Minibinder design against the pilus assembly protein PilZ

The target was the pilus assembly protein PilZ from Cellvibrionales, possibly a single domain of it.

Target sequence: MKNNGGGIRSGILNLSLQSVEELYSCYMPFLKNSGLFIPTRKQFSLGDDVFVLLELLEETDKIPLTGKIVWISPVGSSGHRRQGVGIEFPDETSEMLVSKIETHLAGLLSSDRPTYTL

Starting minibinder: SELYKLLTKDDQKLVDEVIDEIKKGNKKKALDVVLELLGKYNKEEAEKFVKANSRVDFDKMPPEDFKANLIDNALELRRRAEQ

A model of the two together, with the target as the first chain:
Amino acid sequence: MKNNGGGIRSGILNLSLQSVEELYSCYMPFLKNSGLFIPTRKQFSLGDDVFVLLELLEETDKIPLTGKIVWISPVGSSGHRRQGVGIEFPDETSEMLVSKIETHLAGLLSSDRPTYTL
Amino acid sequence: SELYKLLTKDDQKLVDEVIDEIKKGNKKKALDVVLELLGKYNKEEAEKFVKANSRVDFDKMPPEDFKANLIDNALELRRRAEQ
């Protein structure tokens, strides 16, 4: 097989969301499949595929997922925005991940509270 | 935004046009203007930005938050082009 994997800029990203506030801050419901913002100083390009190991609140199993970088907040972002990247959930797992996340968030999704991206 | 003032006047006009088109619901036009704005500094990265943001639901994204991210990325691409 030719080495035509292209964009092997994937890295392993660990995201541990230990509070509802932190989950809310990272959640990106405005993407087609929804997604998560991952604060990091690591450099990525839009379109890169990454592997994410997600710890979600008190859930016992870590959730492995692949995601595609669709959002970059560079250093110097203002306000409550942090340096990092946003990933979009894969088509195959989006419904399950969204259901888990939104169950934890409950009424916060209707709030005006800023997030790391909004 | 304070970073808006760092843009050239031409870039400020393009940013304003993007936001106006988003508010009108004209996503395709808005993204065409984004391509023009960012493409001045890096065409390949501009195309990636447009492709990524084609998946954004602007009914769920306040225009001012998109504006902030657009300005951040425009300034970053300009900075890289000037190195």

All structures and binding outcomes here were predicted by computation, and none was measured.

The first design had valine in place of Ala52 and histidine in place of Arg55, both in the binder's fourth helix. It ranked far worse than the starting sequence, which remained the working design. Ala52 had rested against the target's Val70, while Arg55 had formed a salt bridge with the target's Glu88 and a backbone hydrogen bond with its Lys32. Histidine is shorter than arginine and mostly uncharged, and valine is bulkier than alanine, but the new complex could not be modelled reliably enough to judge either.

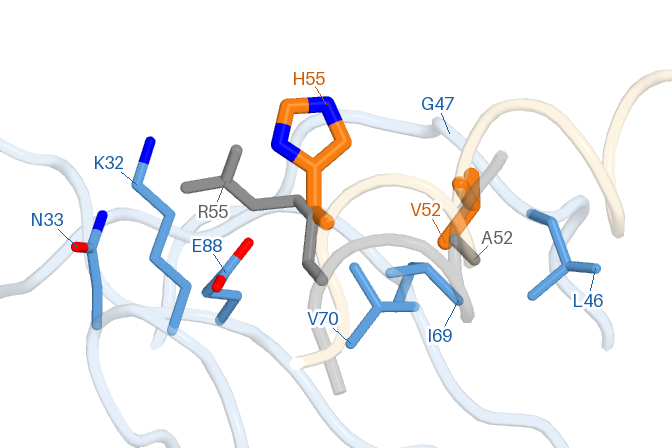
Histidine in place of Arg55 and valine in place of Ala52, with old side chains gray, new ones orange and target residues, including Lys32, Val70 and Glu88, blue. These views use one predicted model apiece and draw its polar contacts as dashes; a bond that most other predictions lack is treated as absent in the text.

With tyrosine in place of Asp65, in the binder's fifth helix, the modelled interface deteriorated. The aspartate had paired with the target's Arg81 and lain against its Leu118. Tyrosine kept the leucine contact but had no charge to offer the arginine, which paired with the binder's Asp72 instead.

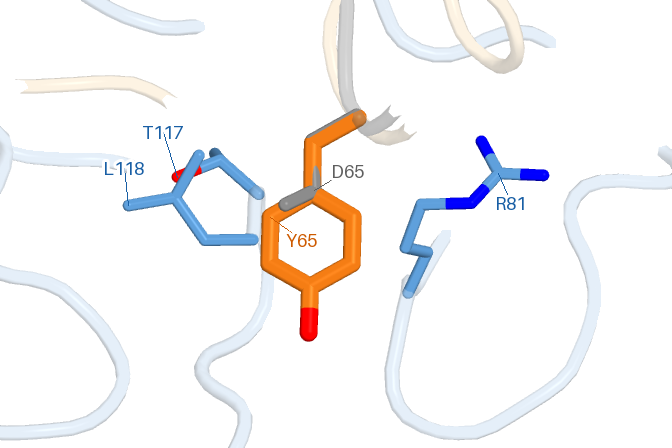
Tyrosine in place of Asp65, near the target's Arg81, Thr117 and Leu118.

Glutamine in place of Asp65, together with leucine in place of Ala68 in the same helix, scored below the working design. Again position 65 stayed against the target's Leu118, and the salt bridge to its Arg81 passed to the binder's Asp72. Leucine only grazed that arginine, as alanine had, so its larger surface bought no evident packing.

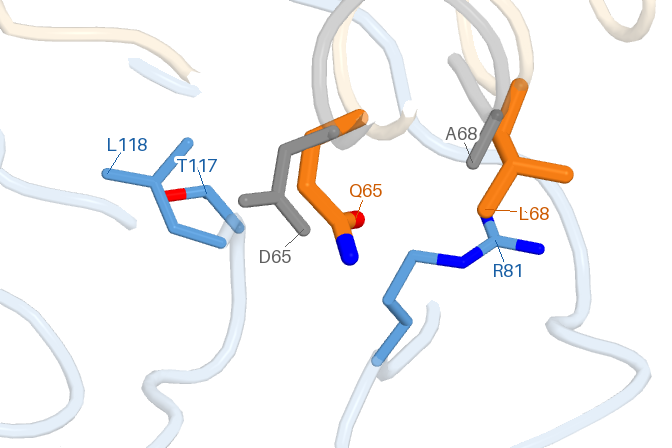
Glutamine in place of Asp65 and leucine in place of Ala68, with the target's Arg81, Thr117 and Leu118.

A design with arginine in place of Asn73, also in the fifth helix, was expected to be a weaker binder. Asparagine had hydrogen-bonded to the backbone of Ile72 in a target strand, whereas arginine merely brushed the target's Leu46. The binder's Asn69 lost its own bond to that backbone, though Arg55 gained a salt bridge with the target's Asp91. The long side chain probably fitted the strand edge poorly.

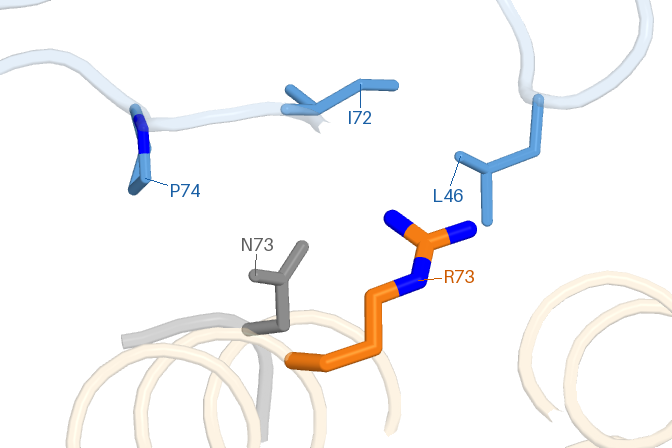
Arginine in place of Asn73, beside the target's Leu46, Ile72 and Pro74.

Arginine in place of Ala68 ranked worse than the working design. Where alanine had hardly reached the target's Arg81, the new residue set a second positive charge beside it, a likely source of repulsion. That target arginine switched from the binder's Asp65 to Asp72, and the binder's Asn69 lost its hydrogen bond to the target's Ile72.

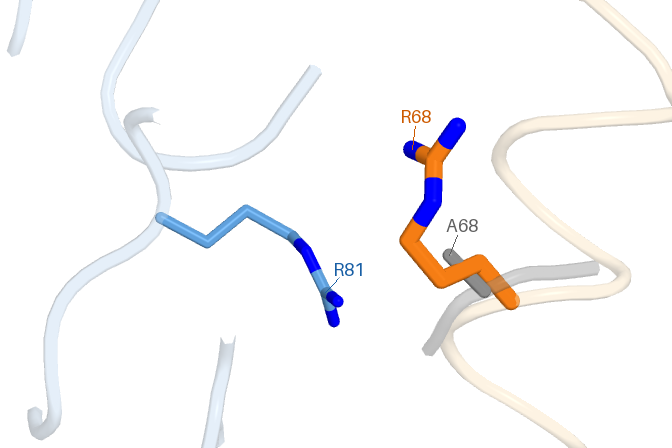
Arginine in place of Ala68, next to the target's Arg81.

Alanine in place of Asp65 improved the modelled interface, and this became the working design. Alanine still lay against the target's Leu118, while the binder's Asp72 took over the salt bridge with the target's Arg81. The same handover had occurred with tyrosine and glutamine here, so it could not explain the gain alone. A small nonpolar side chain, which also favors a helix, may simply have sat best beside the leucine.

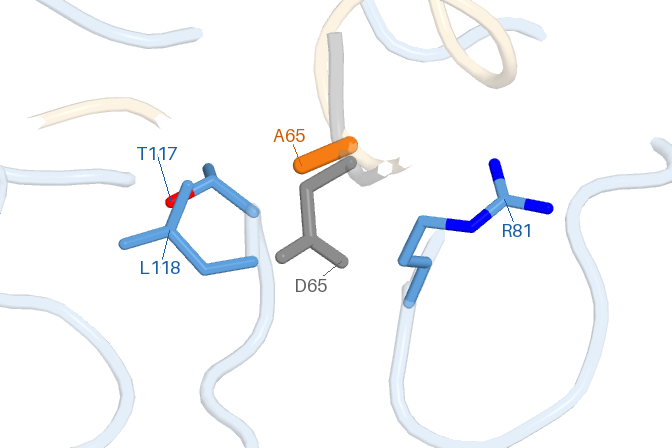
Alanine in place of Asp65, with the target's Arg81, Thr117 and Leu118.

The next design carried arginine in place of Ala65 and glutamine in place of Asn73, and it scored far below the new working design. Arg65 kept the contact with the target's Leu118, but glutamine, only one methylene longer than asparagine, lost the bond to the target's Ile72 and found no lasting partner. Hydrogen bonds from the binder's Asn69 to that isoleucine and from Asp72 to the target's Ser77 also disappeared. Either change could have unsettled the fifth helix.

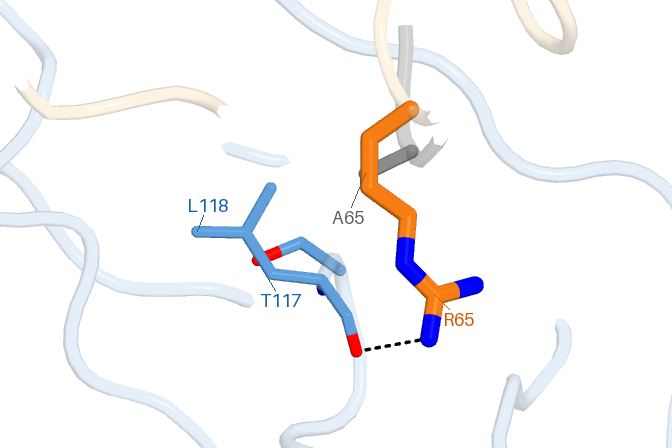
Arginine in place of Ala65, near the target's Thr117 and Leu118.

Tyrosine in place of Ala65, combined with glutamate in place of Gln83 at the binder's C-terminus, gave a much weaker predicted binder. Tyrosine met the target's Leu118 just as alanine had, and neither residue at position 83 held on to the target. The contacts did not explain the drop, although it agreed with tyrosine's earlier showing at position 65.

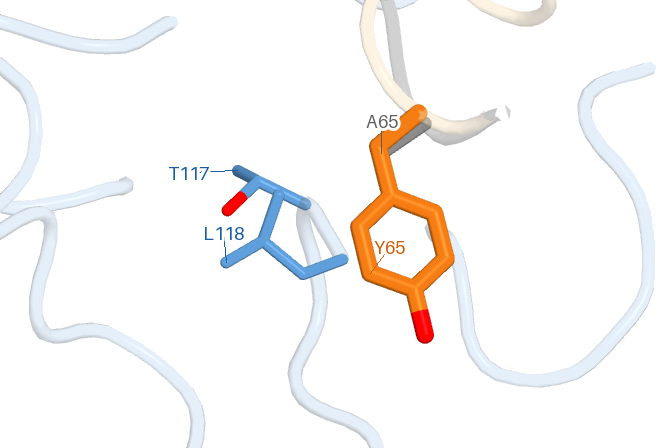
Tyrosine in place of Ala65, beside the target's Thr117 and Leu118.

With phenylalanine in place of Asp57 and valine in place of Asn73, the design ranked far worse. Asp57, in the loop between the binder's fourth and fifth helices, had made a backbone-to-backbone hydrogen bond with the target's Phe30. Valine has no side-chain donor to replace the bond from Asn73 to the target's Ile72. No trustworthy arrangement of the complex emerged, leaving each change's share unknown.

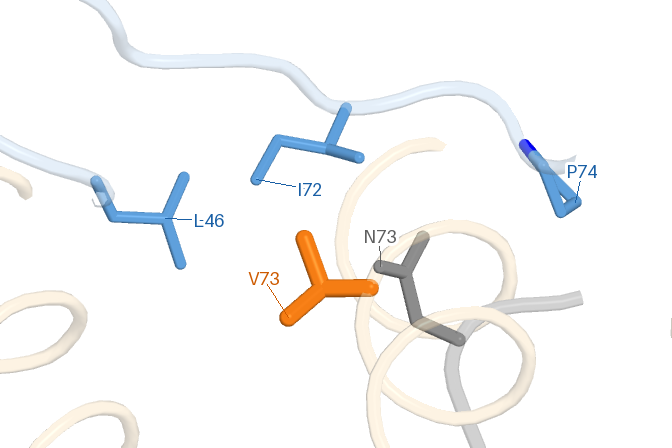
Valine in place of Asn73, with the target's Leu46, Ile72 and Pro74.

Tryptophan in place of Asp57, on its own, made the modelled interface deteriorate sharply. The backbone bond to the target's Phe30 vanished, tryptophan made no stable contact, and the binder shifted. Its Ala52 slid from the target's Val70 to Leu46, and its Lys60 replaced Arg55 as backbone partner of the target's Lys32. Aspartate often stabilizes turns, so it may have held the loop in shape even though it bonded to the target through its backbone.

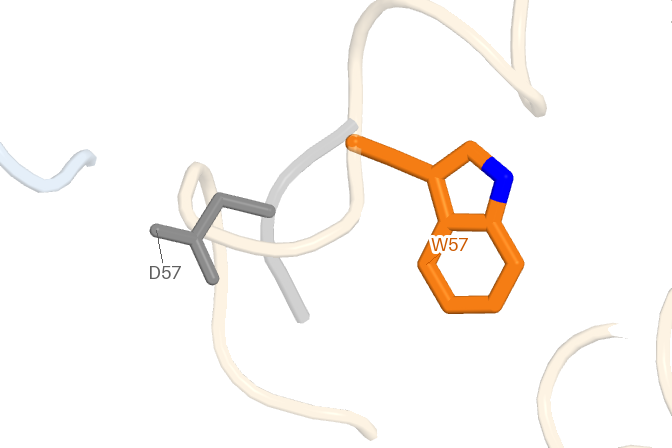
Tryptophan in place of Asp57, with the old binder overlaid on the new pose and no target residue near enough to show.

Leucine in place of Arg55 and phenylalanine in place of the loop residue Lys60 together scored far below the working design. Leucine kept none of the arginine's contacts with the target's Lys32 and Glu88. Phenylalanine scarcely met the target's Phe30, against which lysine had packed. The loss of the charge pair was a plausible cause, though the changes were not separated.

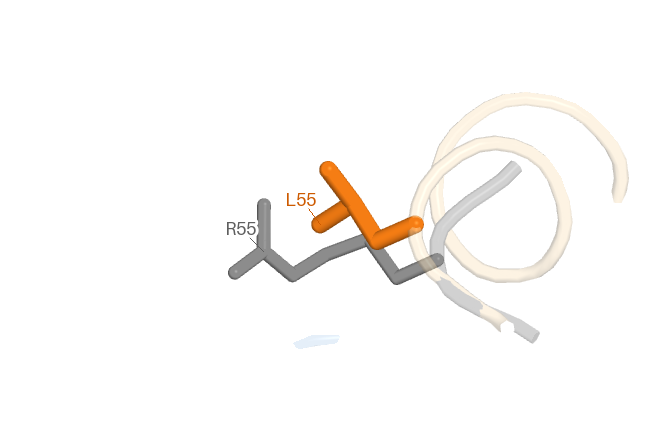
Leucine in place of Arg55, with the old binder overlaid on the new pose and no target residue within drawing range.

A design with isoleucine in place of Arg55 and valine in place of Asn69 was expected to bind far more weakly. The prediction gave no dependable placement, so new contacts could not be read. These nonpolar side chains could reproduce neither the salt bridge from Arg55 to the target's Glu88 nor the hydrogen bond from Asn69 to its Ile72. Both are also beta-branched, a shape that helices accommodate less readily.

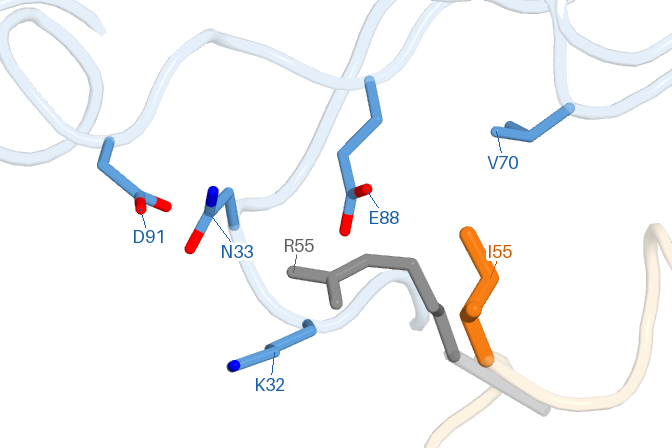
Isoleucine in place of Arg55, among the target's Lys32, Glu88 and Asp91.

Tyrosine in place of Met61, in the binder's loop, ranked far worse. Methionine had nestled among the target's Phe30, Trp71 and Leu118, and tyrosine touched the same residues, so the contacts alone gave no reason. A flexible chain may have adapted to this hydrophobic patch better than a rigid ring tipped with a hydroxyl.

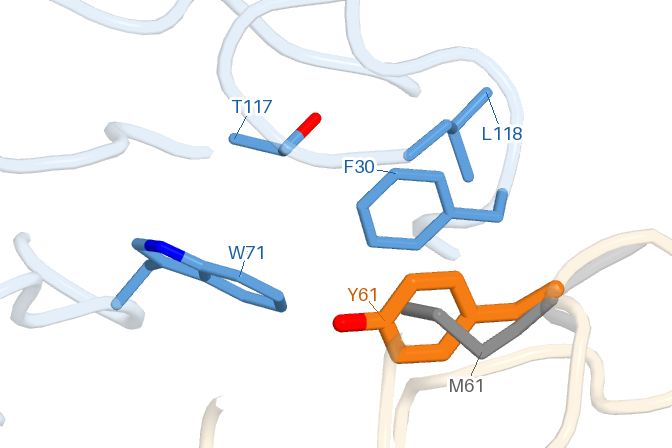
Tyrosine in place of Met61, among the target's Phe30, Trp71 and Leu118.

The modelled interface deteriorated greatly with arginine in place of Asn69. Arginine still lay against the target's Trp71, but hydrogen-bonded to the backbone of the target's Val70 rather than Ile72. The binder's Val56 also came away from the target's Phe30, suggesting that the long, charged side chain disturbed the neighboring packing.

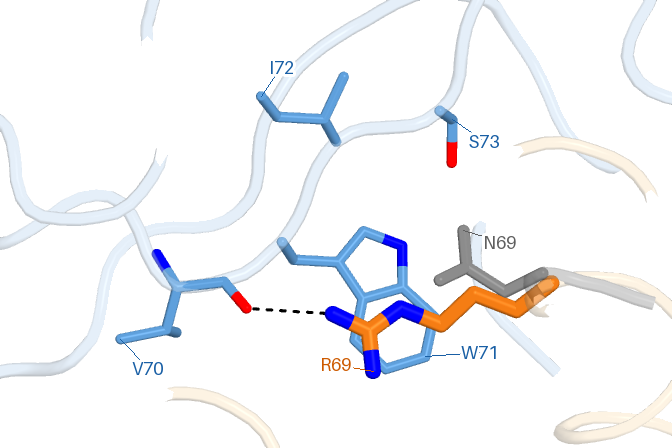
Arginine in place of Asn69, along the target's Val70, Trp71 and Ile72.

Glutamate in place of Arg55, paired with tryptophan in place of Lys60, scored far below the working design. Glutamate still touched the target's Lys32, but lost the backbone bond to it and the salt bridge to the target's Glu88, whose charge it now shared. Tryptophan spread over the target's Pro29 and Phe30, while the binder's Val56 lost contact with that phenylalanine. The charge reversal was a likely contributor.

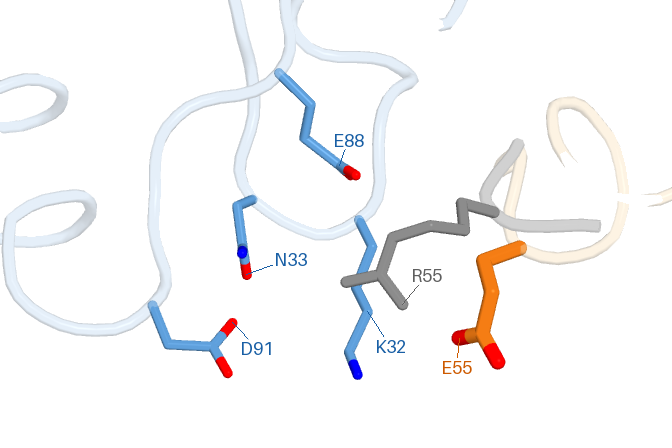
Glutamate in place of Arg55, with the target's Lys32, Glu88 and Asp91.

Arginine in place of Leu3, in the binder's first helix, and histidine in place of Asn69 gave a design expected to be a stronger binder, and it became the working design. Leucine had only skimmed the target's Gly76, whereas arginine hydrogen-bonded to that loop residue's backbone. Histidine packed against the target's Trp71 without asparagine's bond to Ile72. The binder's Pro62 also left the target's Leu118, and its Asp72 stopped pairing with the target's Arg81. The new hydrogen bond, the compact ring against tryptophan, or both may have outweighed these losses.

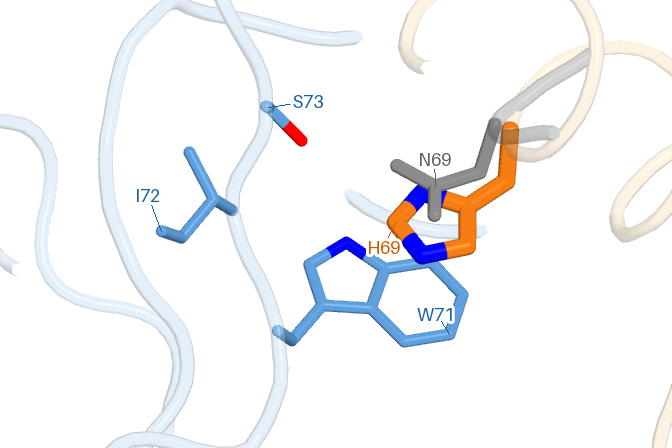
Histidine in place of Asn69, beside the target's Trp71, Ile72 and Ser73.

Glutamate in place of Lys60 ranked about level with the working design and was not kept. It packed on the target's Phe30 as lysine had, which suggested that the aliphatic stem mattered more than the charge. The salt bridge from the binder's Asp72 to the target's Arg81 returned without evident benefit.

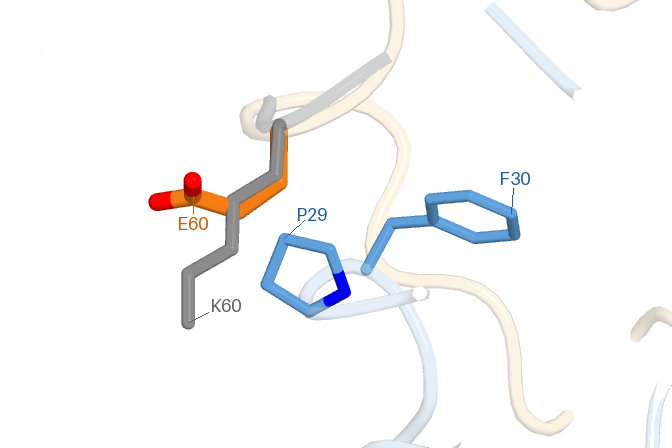
Glutamate in place of Lys60, near the target's Pro29 and Phe30.

Aspartate in place of Glu64, in the fifth helix, left the modelled interface essentially unchanged, and the working design stood. Glutamate had been only marginally in touch with the target's Arg81, and the shorter aspartate had no persistent contact, so there was apparently little to lose.

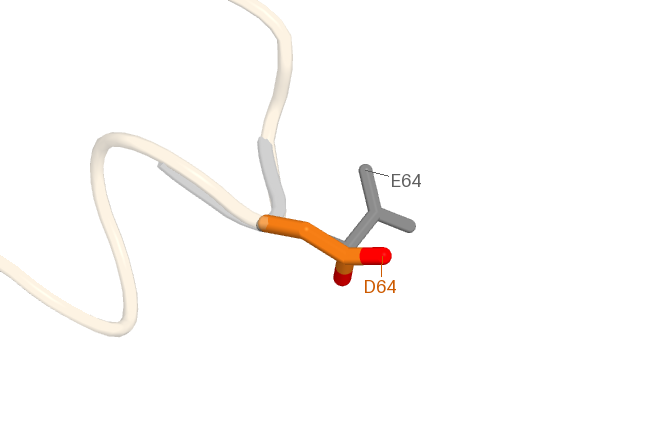
Aspartate in place of Glu64, with no target residue close enough to appear.

The best design overall had arginine in place of Leu3, alanine in place of Asp65 and histidine in place of Asn69. It ranked far better than the starting sequence, and its interface was predicted with confidence.

Final sequence: SERYKLLTKDDQKLVDEVIDEIKKGNKKKALDVVLELLGKYNKEEAEKFVKANSRVDFDKMPPEAFKAHLIDNALELRRRAEQ

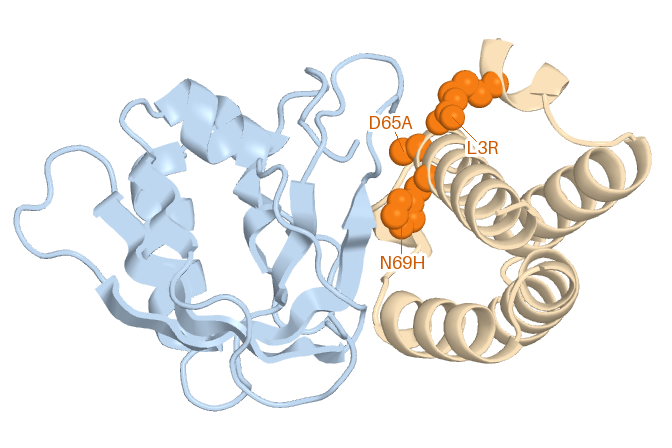
The final complex, with the target pale blue, the binder pale orange and the side chains that differ from the start as orange spheres.

The predictions favored a binder that covered the target's hydrophobic surface with closely fitting side chains. Flexible Met61 lay among the target's Phe30, Trp71 and Leu118, and small Ala65 against that leucine. The binder's Val56 and Lys60 packed on the target's Phe30, Lys48 and Phe49 on its Leu46, Ala52 on its Val70, and Glu76 on its Pro74.

Among the binder's polar residues, the models favored Arg55 opposite the target's Glu88, although it was only ever replaced alongside another change. They also favored Asp57 in the loop and short Asn73 bonding to the backbone of the target's Ile72, with Asp72 bonded to the target's Ser77. Arg3 and His69, reaching the target's Gly76 and Trp71, were supported only as a pair. Binder positions 60 and 64 tolerated glutamate and aspartate respectively, and a salt bridge to the target's Arg81 appeared dispensable. The predictions argued against large aromatic rings at binder positions 57, 61 and 65, against arginine at 68, 69 or 73, and against giving up the positive charge at 55.